Nanobody variants against a DUF4031 domain-containing protein

The target is a DUF4031 domain-containing protein from Pseudomonadota.

Target sequence: MAVYVDAAIWKWVGHRWCHLLADDTDELHRFAAQLGIKRSSYQGPPKTSAPHYDITGFERDRAVRLGAIECSREEIVAVFRRVRVPRGKMRR

Starting nanobody, numbered sequentially rather than by an antibody scheme: QLQLVESGGGLVQAGGSMRLSCAASGSVDNYPMGWHRQAPGKQRELVAAAYRDITQYDDSVKGRFTISRDNTKNTVYLQMNSLKVEDTAVYYCARPEGIGGPLKYWGQGTQVTVSS

All structures and outcomes here come from computed predictions, not from measurements.

The first variant applies Q56D/E97D/I99P to the starting nanobody, which is the template until a better design replaces it. Binder Q56 in CDR2 rests on target V13, while in CDR3, E97 has no stable contact and I99 lies against target W12, W17 and D54. The combination is predicted to diminish binding. No reliable complex emerges, possibly because proline restricts CDR3 and removes a branched side chain from the two tryptophans.

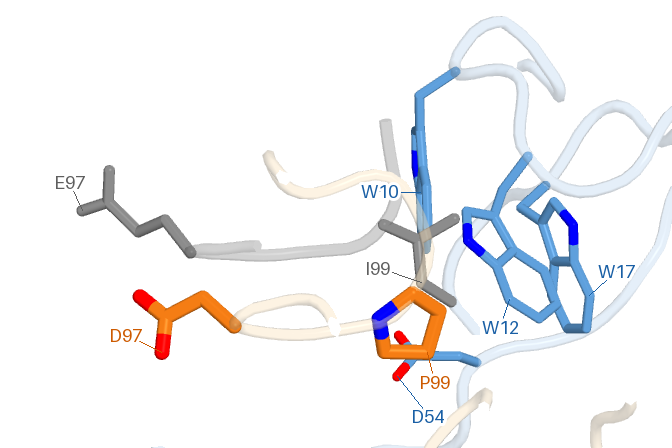
I99P and E97D with target W10, W12, W17 and D54; old side chains are gray, new ones orange and target residues blue. The close-ups each come from a single predicted structure, whose polar contacts are dashed; the text goes by what most predictions agree on, which may be fewer bonds.

D29N/N30L/Y51V alters a polar network. In CDR1, the D29 backbone hydrogen-bonds to target K47, and N30 bonds to the backbone of target S40, S41 and Y42. In CDR2, Y51 packs against target W12 and W17 and bonds to Q43 and D54. This variant is less likely to bind, by the model, and its placement is uncertain. Neither leucine nor valine can form side-chain hydrogen bonds, which may explain the loss.

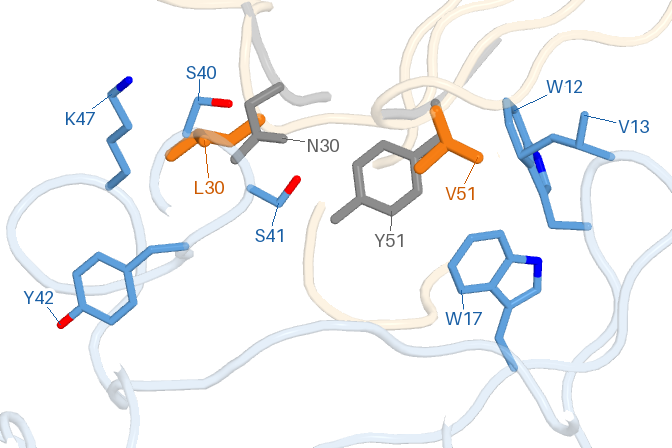
N30L and Y51V with target W12, W17, S40, S41, Y42 and K47.

P32V replaces a CDR1 proline that sits against target W12. The mutation is expected to hurt. Its contacts cannot be assigned, but since valine is also small and nonpolar, the ring shape or backbone constraint of proline probably matters.

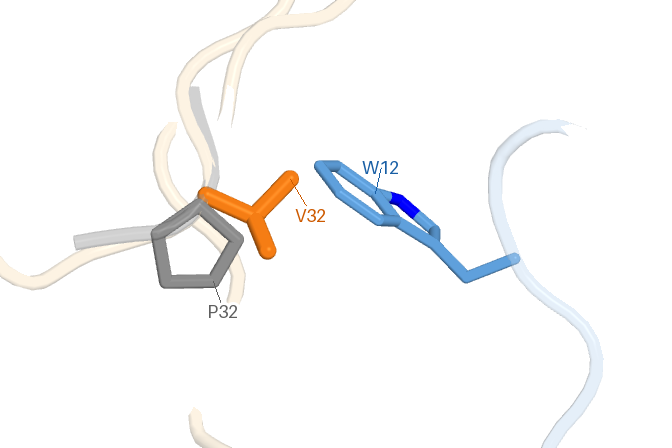
P32V beside target W12, overlaid on the template's pose.

P32L puts a longer aliphatic side chain at the same contact with target W12. Predicted binding again falls, and no dependable pose results. Extra hydrophobic surface apparently cannot substitute for the proline ring.

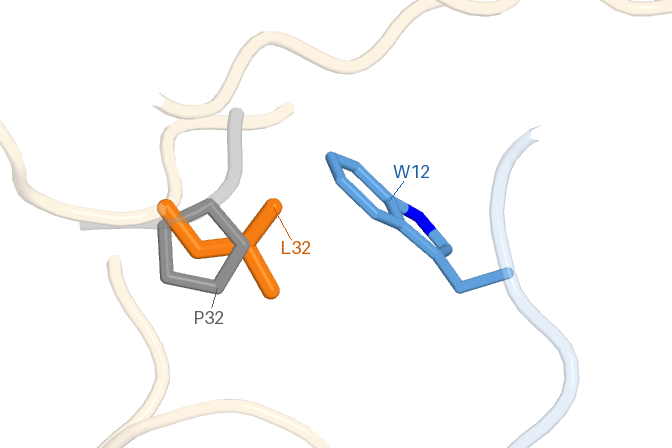
P32L beside target W12.

In D29I/Y51W/I54Q, the residues replaced are D29, bonded to target K47; Y51, bonded to target Q43 and D54; and I54, a CDR2 residue leaning on target W17. The model rates this variant less likely to bind and cannot place it with confidence. Tryptophan may be too bulky for the tyrosine's site, and polar glutamine may cover W17 poorly.

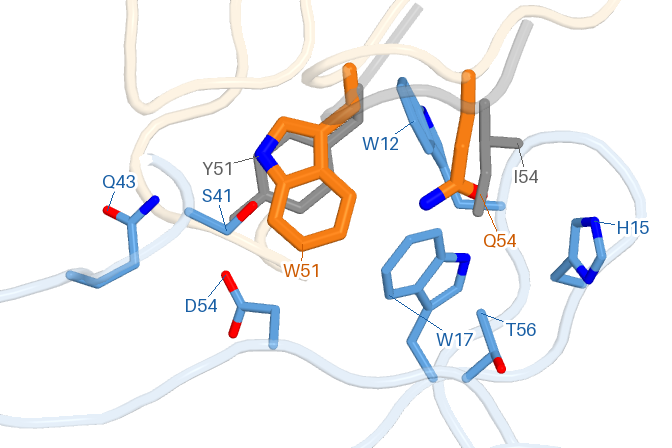
Y51W and I54Q on the template's pose, with target W12, W17, Q43 and D54.

Y31W enlarges a CDR1 aromatic residue that lies against target K47. Predicted binding is essentially unchanged, and the template keeps Y31. Tryptophan makes the same contact, suggesting that either ring offers an adequate surface for the lysine.

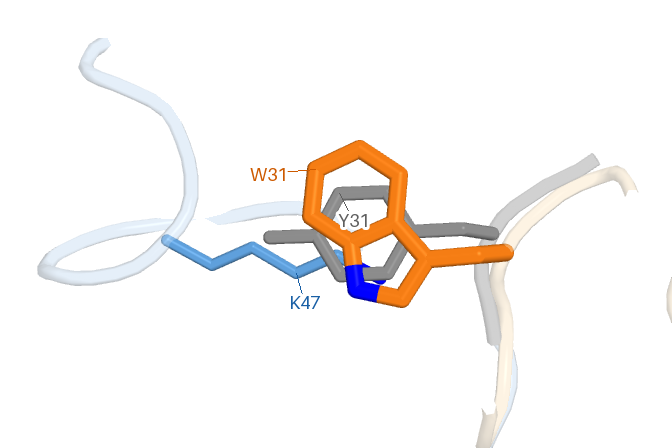
Y31W beside target K47.

I99L/G100L changes adjacent CDR3 residues: I99 contacts target W12, W17 and D54, whereas G100 only grazes target K11 and W12. The pair is expected to hurt binding, and the complex is poorly defined. Leucine preserves hydrophobicity at position 99, so the cause may be its different branching or the loss of glycine's flexibility next door.

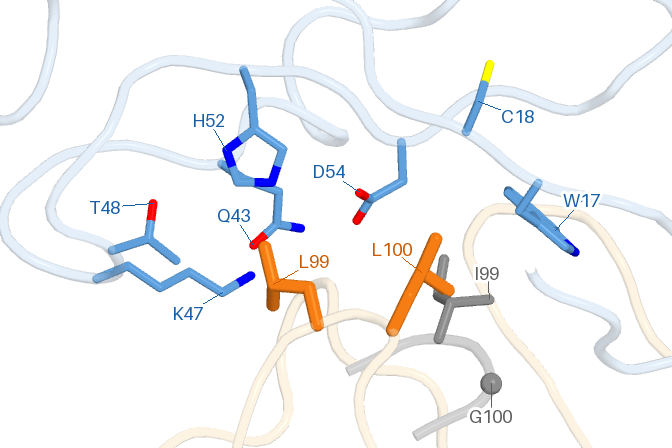
I99L and G100L on the template's pose, with target W17, C18, Q43 and D54.

D29S/R52D combines a change at the backbone contact to target K47 with a charge reversal in CDR2. Binder R52 packs against target W17, I37 and S41, hydrogen-bonds to the D54 backbone and forms a salt bridge with E59. By the model, binding becomes less likely. No trustworthy pose is available, but aspartate would plausibly fall short of these partners while bringing negative charge toward acidic ones.

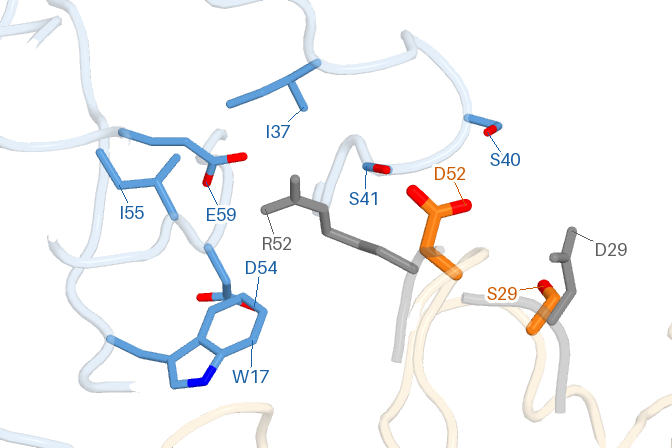
R52D and D29S on the template's pose, with target W17, I37, S41, D54 and E59.

A50G/R52S shortens two CDR2 residues: A50, which brushes target W12, and the arginine paired with target E59. These mutations are predicted to diminish binding and leave the binder's position unresolved. Serine adds no negative charge, so losing the arginine's contacts may be enough, although glycine could also loosen the loop.

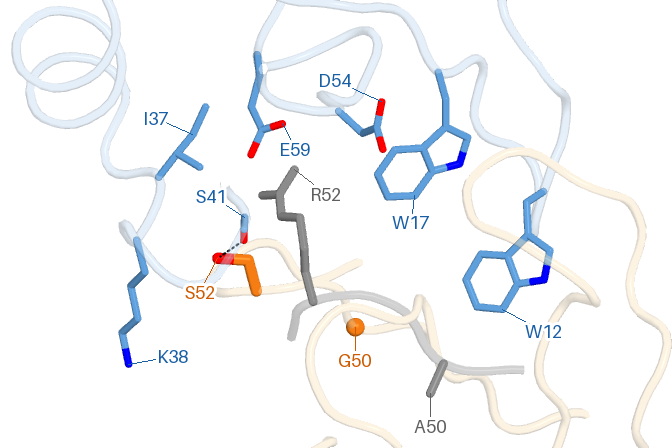
R52S and A50G with target W12, W17, I37, S41, D54 and E59.

A50I/I54L enlarges the alanine at the edge of target W12 and reshapes the side chain resting on target W17. The variant is less likely to bind, according to the model. Without a credible pose, crowding by isoleucine at position 50 is only one possible reason.

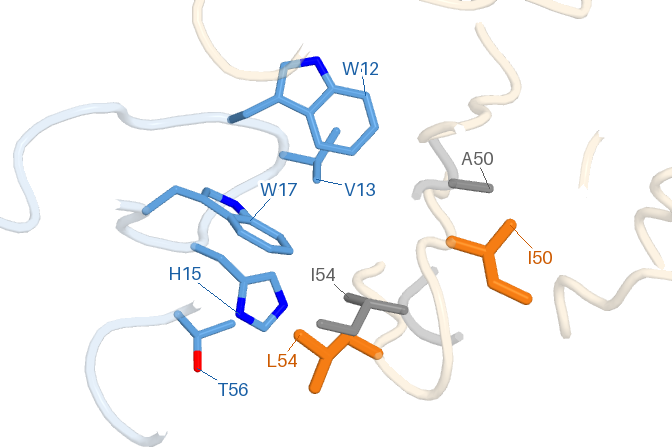
I54L and A50I with target W12, V13, H15 and W17.

Y31E/P32Y replaces the CDR1 residues that meet target K47 and W12, respectively. Together they are expected to hurt, and no clear binding mode appears. Glutamate could in principle pair with the lysine, but any such benefit may be outweighed by losing the proline, as the single mutations at position 32 suggest.

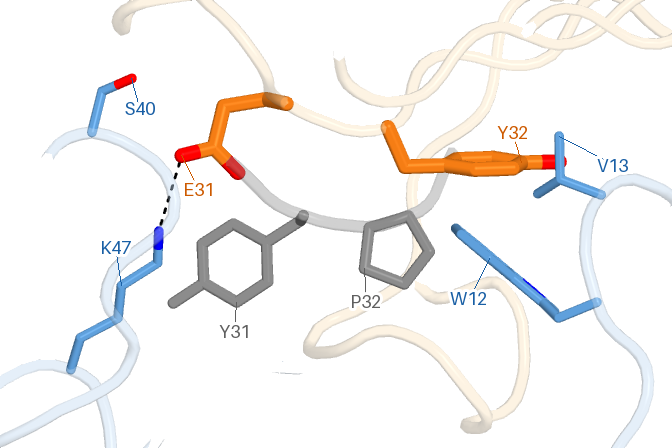
P32Y and Y31E with target W12, V13, S40 and K47.

I99K introduces a positive charge where isoleucine contacts target W12, W17 and D54. The model predicts diminished binding and settles on no convincing arrangement. Despite the nearby aspartate, this site seems to prefer a compact hydrophobic group to a flexible, charged one.

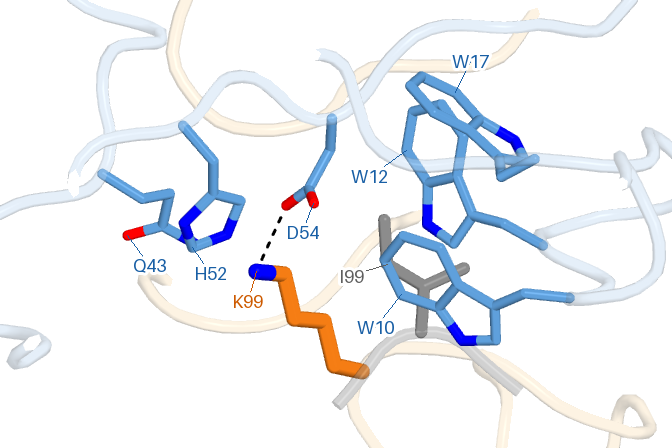
I99K with target W10, W12, W17 and D54.

R52L/G100S exchanges the arginine that reaches target E59 and the glycine that skims target K11 and W12. This pair is also expected to hurt. The interface is uncertain, but leucine can supply neither the salt bridge nor the side-chain hydrogen bond. Every variant lacking R52 fares worse, which points to the arginine even though each carries a second mutation.

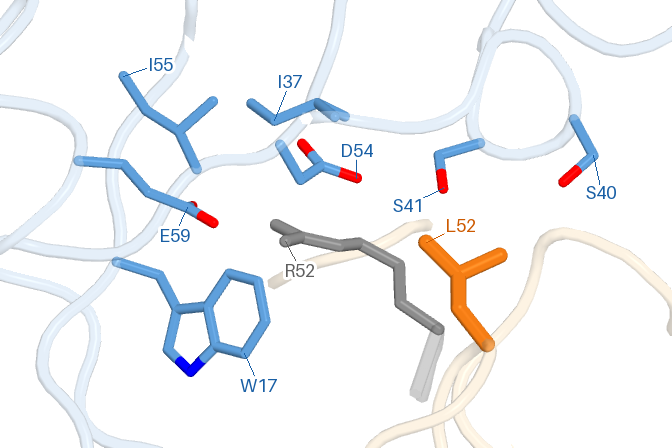
R52L on the template's pose, with target W17, I37, S41, D54 and E59.

Y51H/I54L changes two CDR2 residues that share target W17, with Y51 also touching target W12 and bonding to Q43 and D54. The pair is predicted to boost binding greatly and becomes the template. H51 retains the packing on W17 and D54 and the hydrogen bond to D54, but gives up W12 and Q43. L54 spreads across target V13, H15 and W17.

Contacts also shift elsewhere. Binder N30 now packs against target Q43, P32 against W10, and framework L46 against W12, while N30 loses its backbone bond to K47 and I99 leaves W12. Histidine is smaller than tyrosine or tryptophan and, unlike valine, can hydrogen-bond, so it may let the binder settle more closely while holding D54. Neither mutation is tested alone, and the earlier A50I/I54L result shows that L54 does not guarantee a gain.

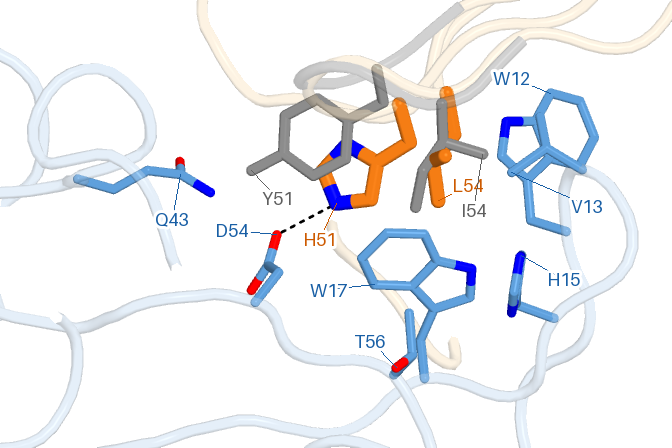
Y51H and I54L with target W12, V13, H15, W17, Q43 and D54.

M33F/A49G/T55L is built on this template, where M33 in CDR1 lightly touches target W12 and, in CDR2, A49 rests on W12 and T55 grazes target V13. The variant is more likely to bind, by the model, and all three mutations are carried forward. The new residues make only marginal contact with W12 or V13, but binder L103 in CDR3 gains packing on W12 as L54 loses V13. Removing the alanine methyl group may give the tryptophan room to fit differently, although the individual contributions cannot be separated.

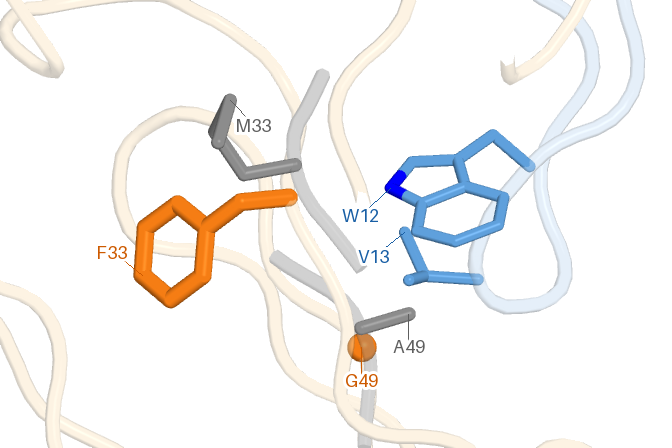
A49G and M33F with target W12 and V13.

A50P/G100P/L103Y acts around the same tryptophan. The binder's A50 backbone hydrogen-bonds to target W12, L103 lies against that residue, and G100 just reaches target W10. Predicted binding drops sharply, with no reliable pose, so the template stands. Proline lacks a backbone amide hydrogen and restricts loop geometry, which could disrupt the bond to W12, and tyrosine may crowd the leucine's site.

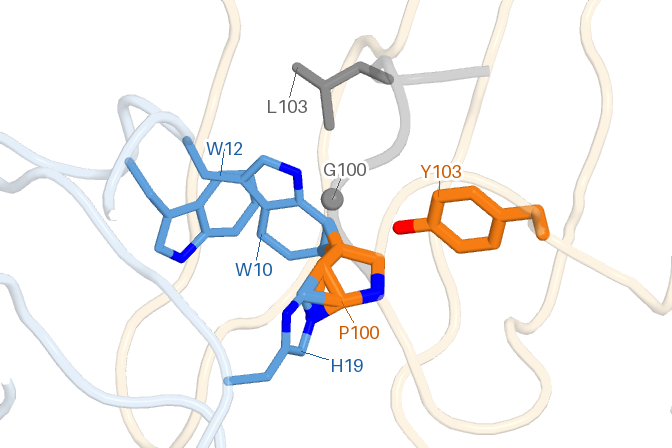
G100P and L103Y with target W10, W12 and H19.

P96A replaces a CDR3 proline that has no persistent contact with the target. The mutation is expected to help substantially and joins the template. Alanine makes no stable contact either, so direct interactions do not explain the gain. Releasing the proline's constraint may let CDR3 present I99 and L103 more favorably.

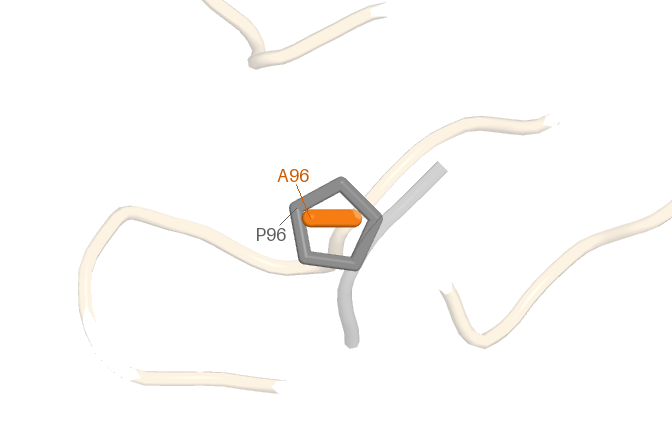
P96A, with no target residue near enough to be drawn.

The best design overall is Y51H/I54L/M33F/A49G/T55L/P96A. By the model, it is far more likely to bind than the starting nanobody, and its interface is predicted with confidence.

Final sequence: QLQLVESGGGLVQAGGSMRLSCAASGSVDNYPFGWHRQAPGKQRELVAGAHRDLLQYDDSVKGRFTISRDNTKNTVYLQMNSLKVEDTAVYYCARAEGIGGPLKYWGQGTQVTVSS

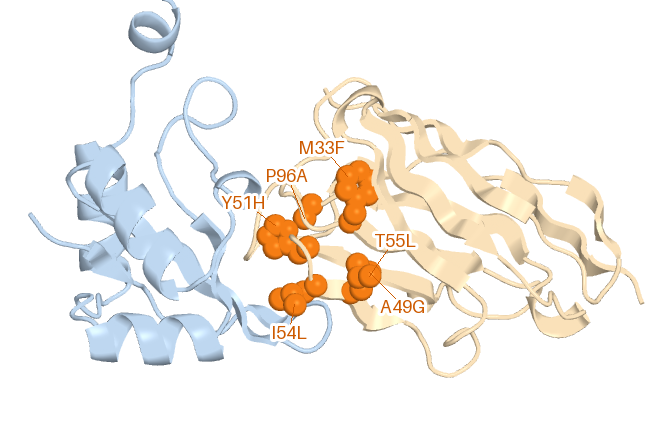
The final complex, with the target pale blue, the binder pale orange and side chains that differ from the start as orange spheres.

The predictions favor a binder that covers the target's W10, W12 and W17 with compact, mostly nonpolar side chains. Binder P32 meets W10 and W12, L46 and L103 lie against W12, and L54 covers target H15 and W17. Binder I99 spans target W10, W17, C18, H19 and D54, while Q56 rests on target V13. Polar anchors complete the interface: binder N30 bonds to target S40 and Q43, the A50 backbone to W12, H51 to D54, and the long, cationic R52 to the D54 backbone and E59.

The favored CDR2 has glycine at 49, alanine at 50, a small polar ring at 51 and leucine at 54, although these are tested only in combinations. Position 31 accepts tyrosine or tryptophan. Single mutations argue for alanine over proline at 96, and against replacing P32 or placing lysine at 99. Combined mutations suggest, less directly, avoiding the loss of N30 or R52, valine or tryptophan at 51, and new prolines at 50, 99 or 100.